# Changes to an antibody Fv against a Tetrasphaera DUF2505 protein

The target is a DUF2505 domain-containing protein from Tetrasphaera.

Target sequence (residues cited without a prefix): MRITESADLAGTPDEVFALRATEAFQDEKCLRTSPREHTVAVDEQGERTILRTTRAMPTHNLPDAARSMVGDELILDEVQDWGPPAADGSRRAQVTIKVHGAPISLAGTLKVYPTADGSHQALEADLKAKVPFIGGKIEKAAAPAISHGFDLEAEIINDWLAAGR

Starting Fv (heavy chain H:, light chain L:, each numbered sequentially): VH: QVQLVQSGAEVKKPGASVKVSCKAFGYTFTDYNIHWVRQAPGQGLEWVGWIRIGDGDTNYAQKFQGRVTMTRDTSISTAYMELSRLRSDDTAVYYCARSYFLLSRLDIWGQGTMVTVSS VL: DIQMTQSPSSVSASVGDRVTIACRASESIRIDVNWYQQRPGKAPQLLIYAASFLQSGVPSRFSGSGSGTDFTLTINSLQPEDFATYYCQQSYDDPLTFGGGTKLEIK

Folding the sequences together gives this model.
């Protein structure tokens, strides 16, 4: 299933990256989704910056198809692998989200482009559930969570920019 | 302008049923749960249950099991709560409220529907 | 079921005062507490979620804190519009449960 999302951000790509690429930001991103447990890591590898989060989410609100696959805990690993600024000032990351113990994953690109008033963020990704006969149903059930996560991250970025953080 | 608009006040006799509607505006209806919360006169808030709009699955508080039915019509962005076998202690304002389907915080509330059960 | 115990049940205060309202869960719920304001004759409104994050549009004089079992809502420099009933609610597990409410009245 193809996922596309976009949002306007009130800061330049460099300002946005400086906020996003911190443990404090990634910690707040996780906490606002009400996980049972979470971890965050920011790892600089040459010109790349790798943002890692793990969240253990409650399953009582999941659709039945997803809940039967993951059991009592939904464990999500998210990786954003950010490259250096491009010549036009844009930045991009390879994004993956994987579900522990289930053949459910998202993979794609998150891009931040400069605009006159700040920047524009776009997600283009594929959500796949490799489960015979019901994979498409699982993908449809999970897609709103991806969209919500994207919107929340954009909201936190704009909140931090407004607060001068 | 995200909002929930509920149907008007109802007066019912004991043993009857009531069906309250909750119409959503300004957001993607299928991404959310609709919760129903009631408040008896002068009392606190009591959770009745939720419906997940995306697939229609429901979860009801134990005391309402067998008497409450929650449904939705996604073509008109409307959720419903039907409470049967009404008794006088069901007299309350009934609110609908949304939460994102993975969360259980109620960020937008309807205006409430007064349901009065009297003989 | 997770029981939420709210105190005090009512408080009398003046404009400009600082007020603190407490909420205790019957078991650890981490930070999964939300706070609502209900003005007389109106629906509740979300103020704070996940113990400490302000809902969009909520004035900064509202703050929340706590984790585990003990939570507080604080209102700094009370305004006339803050005289209302306040409810805590746990969002850790179904069934969702609310505190009994705290009525904040003008002195």
């Amino acid at each position: 299933m193809r996922i596309t999302e976009s949002a306007d951000l009130a800061g330049t790509p460099d300002e946005v990256f400086a906020l996003r690429a911190t443990e404090a930001f990634q910690d707040e991103k996780c906490l606002r989704t009400s996980p049972r447990e979470h971890t965050v890591a920011v790892d600089e590898q040459g010109e790349r910056t790798i943002l890692r989060t793990t969240r253990a989410m409650p399953t009582h609100n999941l659709p039945d198809a997803a809940r039967s696959m993951v059991g009592d805990e939904l464990i999500l690993d998210e990786v954003q692998d950010w490259g250096p600024p491009a010549a036009d000032g844009s930045r991009r990351a390879q994004v993956t989200i994987k579900v522990h113990g289930a053949p459910i994953s998202l993979a794609g690109t998150l891009k931040v482009y400069p605009t006159a008033d700040g920047s524009h963020q776009a997600l283009e990704a594929d959500l796949k559930a490799k489960v015979p006969f019901i994979g498409g149903k699982i993908e449809k059930a999970a897609a709103p969570a991806i969209s919500h996560g994207f919107d929340l991250e954009a909201e936190i970025i704009n909140d931090w920019l407004a607060a001068g953080r | 302008q995200v909002q929930l608009v509920q149907s008007g006040a109802e007066v019912k006799k004991p043993g009857a049923s009531v069906k309250v509607s909750c119409k959503a505006f300004g957001y993607t209806f299928t991404d959310y749960n609709i919760h129903w919360v009631r408040q008896a006169p002068g009392q606190g808030l009591e959770w009745v249950g939720w419906i997940r709009i995306g697939d229609g699955d429901t979860n009801y508080a134990q005391k309402f099991q067998g008497r409450v039915t929650m449904t939705r019509d996604t073509s008109i962005s409307t959720a419903y709560m039907e409470l049967s076998r009404l008794r006088s202690d069901d007299t309350a304002v009934y609110y609908c409220a949304r939460s994102y389907f993975l969360l259980s915080r109620l960020d937008i509330w309807g205006q409430g529907t007064m349901v009065t059960v009297s003989s | 079921d997770i029981q939420m115990t709210q105190s005090p049940s009512s408080v009398s205060a003046s404009v400009g005062d600082r007020v603190t309202i407490a909420c205790r869960a019957s078991e650890s719920i981490r930070i999964d507490v939300n706070w609502y304001q209900q003005r007389p004759g109106k629906a509740p409104q979300l103020l704070i979620y996940a113990a400490s994050f302000l809902q969009s549009g909520v004035p900064s004089r509202f703050s929340g804190s706590g984790s585990g079992t003990d939570f507080t809502l604080t209102i700094n420099s009370l305004q006339p519009e803050d005289f209302a009933t306040y409810y805590c609610q746990q969002s850790y597990d179904d069934p969702l449960t609310f505190g009994g409410g705290t009525k904040l009245e003008i002195k």

All structures and binding outcomes described here are computed, and none is measured.

## 1. H:Tyr32His + H:Asn33Thr + H:Arg52Tyr + H:Leu106Ser

Of the residues replaced, only H:Arg52 in CDR-H2 steadily contacts the target, hydrogen-bonding to the Asn61 and Leu62 backbone and resting against Pro63. Compared with the starting Fv, these changes produce tighter predicted binding, and the candidate becomes the template for further changes.

H:Tyr52 keeps only the Pro63 contact, plausibly because aromatic rings sit well against proline. The other new residues make no steady contact. H:Asp57 gains a hydrogen bond to the Asp64 backbone, L:Asp32 a salt bridge to Arg36, and the L:Ser91 backbone a bond to His60, while H:Tyr100 loses its bonds to the Pro144 and Ala145 backbone. No single change can be credited.

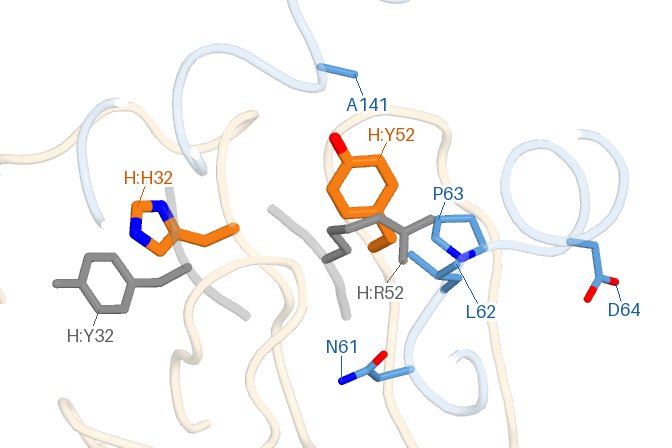
H:Arg52Tyr and H:Tyr32His, with old side chains in gray, new ones in orange, and target residues Asn61 to Asp64 and Ala141 in blue. In every panel, a dashed line is a polar contact in that particular model; the discussion ignores those that don't recur across predictions.

## 2. H:Tyr52Thr + H:Asp57Glu

Both CDR-H2 residues lie against Pro63, and H:Asp57 also touches Asp64 and bonds to its backbone despite their like charges. Computationally, this candidate binds less well than the template.

H:Thr52 makes no steady contact. H:Glu57 keeps Pro63 but loses the hydrogen bond while remaining near the Asp64 charge. Lost ring packing and uncompensated repulsion could both contribute.

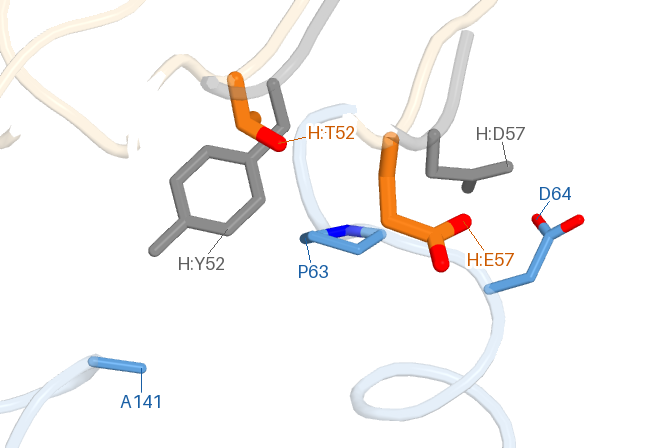
H:Asp57Glu and H:Tyr52Thr with target Pro63, Asp64 and Ala141.

## 3. L:Leu96His

L:Leu96 in CDR-L3 only grazes His60. If this change were made, binding would probably be compromised relative to the template.

L:His96 hydrogen-bonds to His60, but L:Asp94 loses its own bond to that residue, and the L:Asp32 salt bridge to Arg36 disappears. The added polar contact seems to cost more than it supplies.

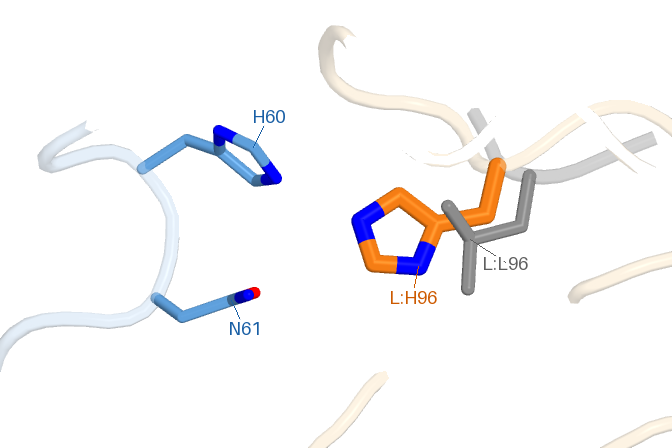
L:Leu96His with target His60 and Asn61.

## 4. L:Ser91Asn

L:Ser91 in CDR-L3 hydrogen-bonds to His60 through its backbone. The predicted outcome of the change is a loss of binding relative to the template.

L:Asn91 merely brushes Ser34 and His60. H:Arg105 gains a bond to Ser34, but H:Ser104 loses its bond to Asn61. The larger side chain may disturb the fit around this target loop.

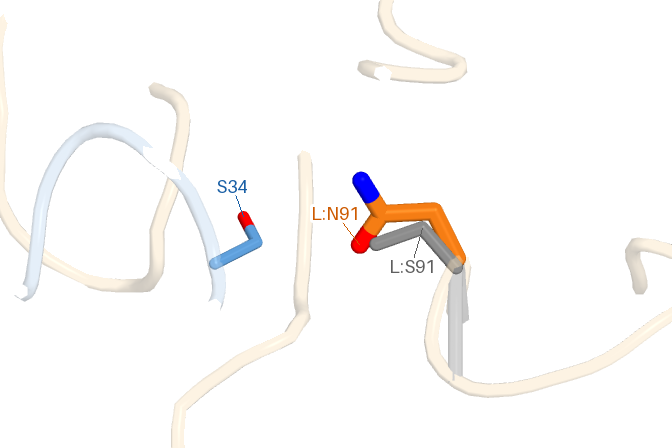
L:Ser91Asn with target Ser34.

## 5. H:Tyr100Leu + L:Tyr49Glu + L:Tyr92His + L:Asp94Tyr

H:Tyr100 in CDR-H3 rests against His148, while framework residue L:Tyr49 both packs against and hydrogen-bonds to Arg32. In CDR-L3, L:Tyr92 lies along Arg36, its backbone bonding to Arg36 and His60, and L:Asp94 touches and bonds to His60. Engineered into the template, these changes greatly loosen predicted binding.

The Fv can no longer be placed reliably on the target, so new contacts cannot be assigned. Removing several interface tyrosines together is a plausible cause, but their individual importance is unresolved.

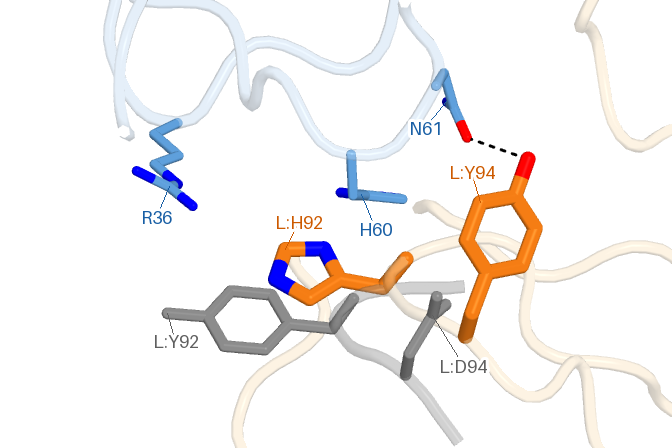
L:Tyr92His and L:Asp94Tyr with target Arg36, His60 and Asn61.

## 6. H:Phe101Glu

H:Phe101 in CDR-H3 sits against Leu62 and Pro63. Compared with the template, glutamate here produces roughly equivalent predicted binding, and the change is not kept.

H:Glu101 makes only glancing contact with Asn61 and Ala141. Tolerance of so different a residue suggests that the phenyl ring provides little net benefit.

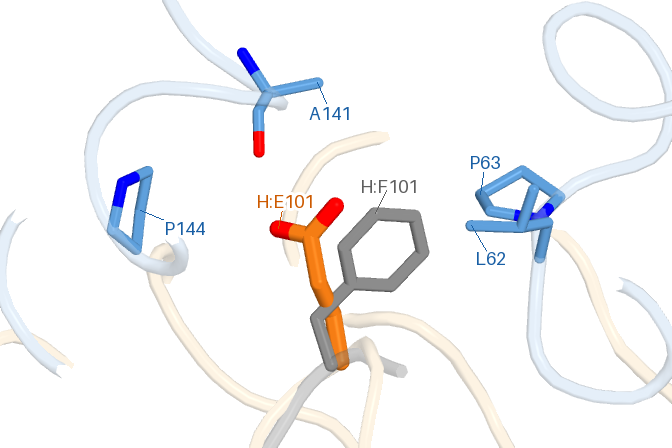
H:Phe101Glu with target Leu62, Pro63, Ala141 and Pro144.

## 7. H:Phe101Trp + L:Asp94Tyr

This candidate enlarges the ring touching Leu62 and Pro63 and replaces the aspartate bonded to His60. Computationally, its binding compares unfavorably with the template's.

H:Trp101 extends its packing to Ala141 and Ala145 and bonds to the Ala141 backbone. L:Tyr94 stays against His60 but bonds to Asn61 instead, and L:Ser91 loses its backbone bond to His60. Weaker bonding at His60 may outweigh the extra packing, although neither change is isolated.

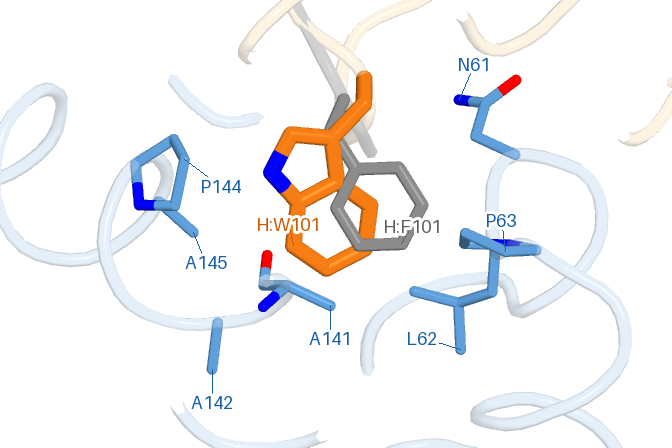
H:Phe101Trp with target residues including Leu62, Pro63, Ala141 and Ala145.

## 8. L:Asp32Asn + L:Asp94Leu

L:Asp32 in CDR-L1 forms a salt bridge with Arg36, and L:Asp94 touches and hydrogen-bonds to His60. The predicted outcome of removing both charges is a gain in binding, and this candidate becomes the template.

L:Asn32 settles against Ser34 and bonds to its backbone, while L:Leu94 keeps the packing against His60. L:Asp93 takes over the Arg36 salt bridge. His60 loses its bond to the L:Tyr92 backbone but gains bonds to H:Ser104 and, through its own backbone, H:Trp50. Together, the changes appear to let neighboring residues become better polar partners.

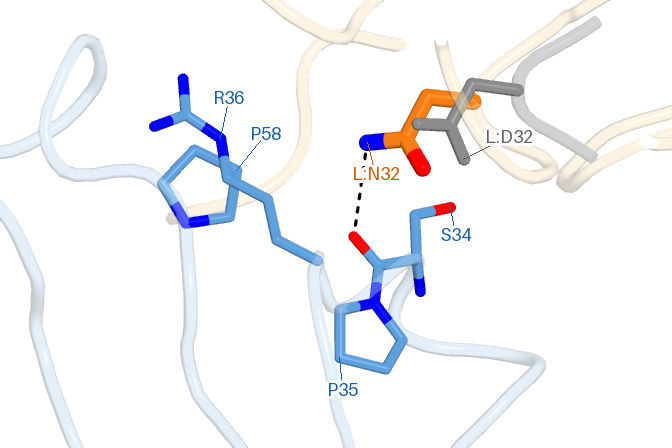
L:Asp32Asn with target Ser34, Pro35, Arg36 and Pro58.

## 9. H:Ser104Arg

H:Ser104 in CDR-H3 hydrogen-bonds to His60 and Asn61. If arginine replaced it in the template, binding would probably be severely compromised.

The Fv adopts a different pose, with H:Arg104 against Thr39. A long, charged side chain likely cannot fit where the small hydroxyl meets the target loop.

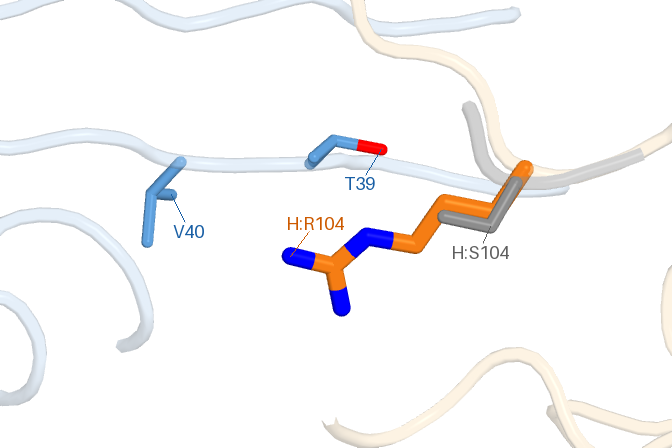
H:Ser104Arg with target Thr39 and Val40, the old binder superimposed on the new pose.

## 10. L:Arg30Ser + L:Ser91Leu

L:Arg30 in CDR-L1 lies against Arg36 and bonds to the Pro35 and Arg36 backbone. L:Ser91 only skims His60 in this template. Once introduced, the changes sharply loosen modelled binding.

L:Ser30 retains the arginine's contacts, and the L:Leu91 backbone bonds to His60. However, H:Ser104 loses its bond to His60, H:Arg105 its bond to the Arg32 backbone, and L:Asp93 its salt bridge. As with L:Ser91Asn, added bulk may unsettle CDR-H3, though L:Arg30Ser could also contribute.

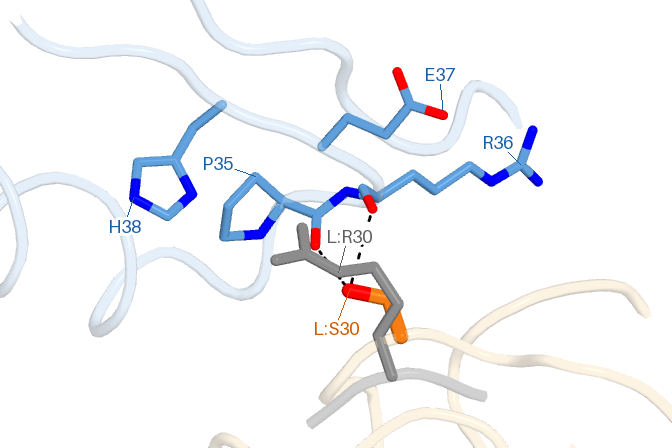
L:Arg30Ser with target Pro35, Arg36, Glu37 and His38.

## 11. H:His35Gln

H:His35 in CDR-H1 has only marginal contact with Asn61. Computationally, the candidate binds far less well than the template.

H:Gln35 has no steady target contact. The H:Trp50 bond to the His60 backbone, H:Leu102 packing against Leu74, and the L:Asp93 salt bridge all disappear. The histidine therefore seems to act indirectly, supporting the loops that meet the target.

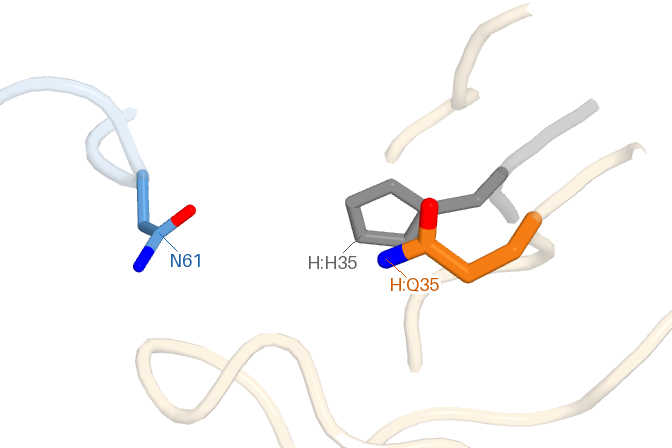
H:His35Gln with target Asn61.

## 12. H:Ile34Met + L:Tyr92Asp

H:Ile34 in CDR-H1 makes no steady target contact, whereas L:Tyr92 lies along Arg36 and bonds to it through its own backbone. The expected outcome is a loss of binding relative to the template.

H:Met34 likewise lacks steady contact. L:Asp92 adds a backbone bond to His60 and takes the Arg36 salt bridge from L:Asp93. L:Arg30 loses its Pro35 bond and approaches the like charge of Arg36. Relocating a salt bridge may not repay the lost aromatic packing, but an effect of the methionine cannot be excluded.

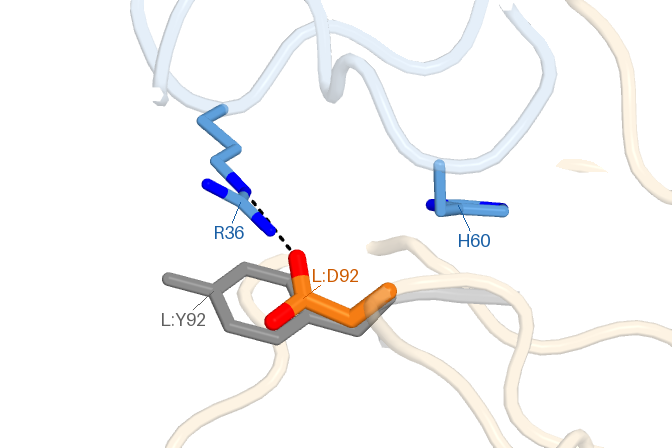
L:Tyr92Asp with target Arg36 and His60.

## 13. H:Phe101Val

In this template, H:Phe101 contacts Leu62, Pro63 and Ala145. By comparison, valine produces tighter predicted binding, and the candidate becomes the template.

H:Val101 only lightly touches Asn61, Pro63, Ala141 and Ala145. H:Arg105 gains a bond to Ser34, while the H:Leu102 backbone loses its bond to Asn61. These contacts do not clearly explain the gain; a compact, nonpolar residue may simply let CDR-H3 settle better.

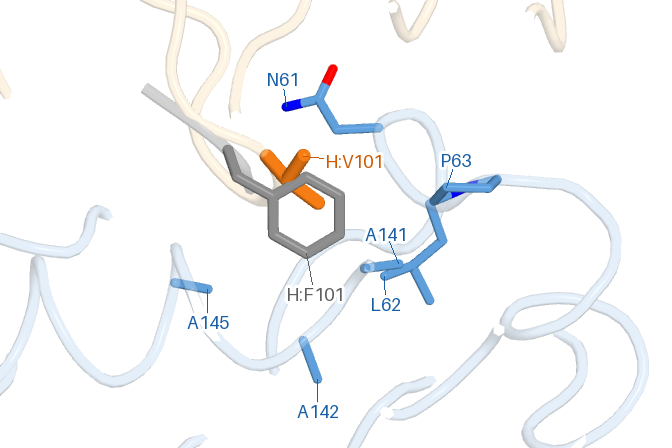
H:Phe101Val with target residues including Asn61, Pro63, Ala141 and Ala145.

## 14. L:Arg30Thr + L:Leu94Gln

L:Arg30 now bonds to His38 and the Pro35 backbone while lying against Arg36, and L:Leu94 rests on His60. If both changes were made to the template, binding would probably be greatly weakened.

No reliable binding pose emerges, so contacts cannot explain the result. Loss of the arginine's reach or the leucine's nonpolar surface could be responsible.

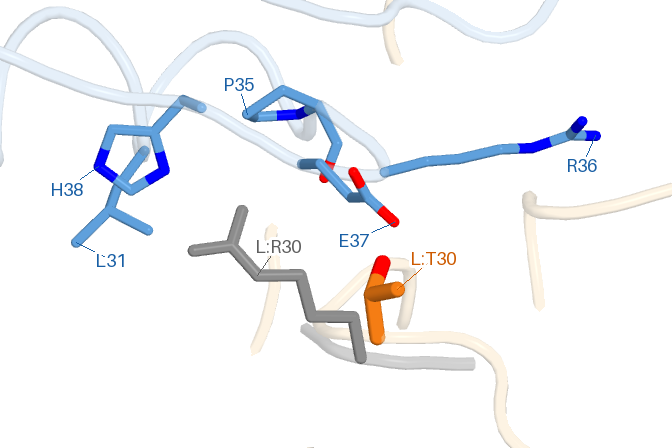
L:Arg30Thr with target Leu31 and Pro35 to His38, the variant superimposed on the earlier design's pose.

## 15. H:Asp57Glu + H:Arg105Gly

H:Asp57 contacts Pro63 and Asp64 and bonds to the Asp64 backbone. H:Arg105 in CDR-H3 bonds to Ser34 and the Arg32 backbone. The predicted outcome is a large loss of binding relative to the template.

H:Glu57 preserves the aspartate's contacts, but H:Gly105 makes no steady contact. H:Ser104 loses its bonds to His60 and Asn61, and the backbone bond to Asn61 shifts from H:Leu103 to H:Leu102. New contacts of H:Leu103 with His148 and L:Arg30 with the Arg36 backbone do not compensate. Glycine may leave CDR-H3 unanchored and too flexible, although H:Asp57Glu also accompanies the predicted loss in candidate 2.

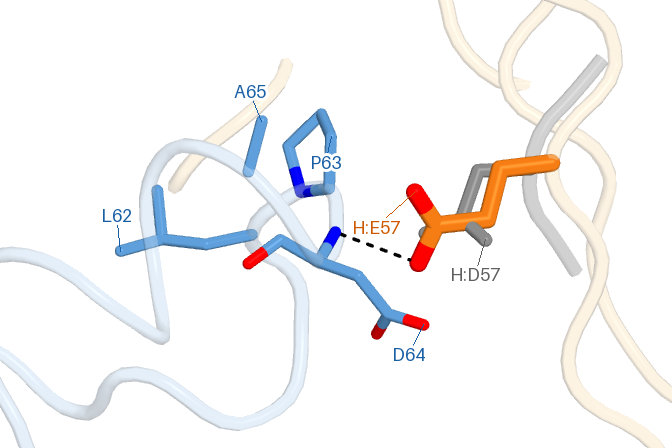
H:Asp57Glu with target Leu62, Pro63, Asp64 and Ala65.

## Final design and target preferences

Candidate 13 is the best overall, carrying H:Tyr32His + H:Asn33Thr + H:Arg52Tyr + H:Phe101Val + H:Leu106Ser + L:Asp32Asn + L:Asp94Leu. Its predicted binding is far better than that of the starting Fv, and its interface is modelled with confidence.

Final sequence: VH: QVQLVQSGAEVKKPGASVKVSCKAFGYTFTDHTIHWVRQAPGQGLEWVGWIYIGDGDTNYAQKFQGRVTMTRDTSISTAYMELSRLRSDDTAVYYCARSYVLLSRSDIWGQGTMVTVSS VL: DIQMTQSPSSVSASVGDRVTIACRASESIRINVNWYQQRPGKAPQLLIYAASFLQSGVPSRFSGSGSGTDFTLTINSLQPEDFATYYCQQSYDLPLTFGGGTKLEIK

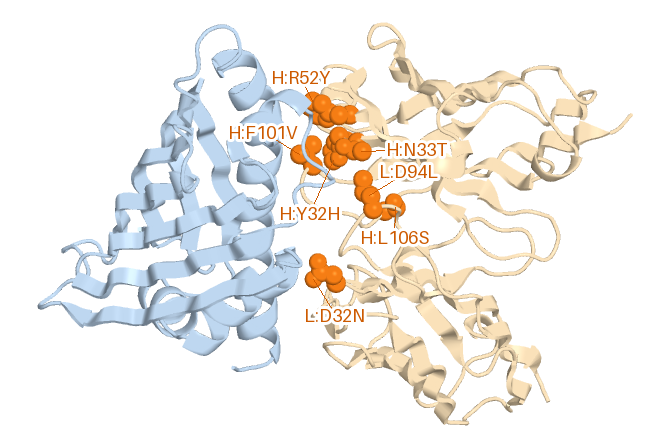
The final complex, with the target in pale blue, the binder in pale orange, and side chains that differ from the start as orange spheres.

The predictions favor a binder that grips two stretches of the target. Along His60 to Asp64, they favor the small hydroxyl of H:Ser104, aromatic H:Trp50 and H:Tyr52, and nonpolar H:Leu102 and L:Leu94, with H:Asp57 bonding to the target backbone. Along Leu31 to His38, they favor hydrogen bonds from H:Arg105, L:Arg30 and L:Asn32, the rings of L:Tyr49, L:Phe53 and L:Tyr92 against the target arginines, and acidic L:Asp93 opposite Arg36. Many of these preferences rest on combined changes or modelled contacts alone.

The predictions also favor compact valine at H:101 and retention of H:His35 and L:Leu96, despite their scant target contact. They disfavor enlarging H:Ser104 or L:Ser91, removing several interface tyrosines together, and adding contacts at the expense of the existing bonds around Arg36, His60 and Asn61.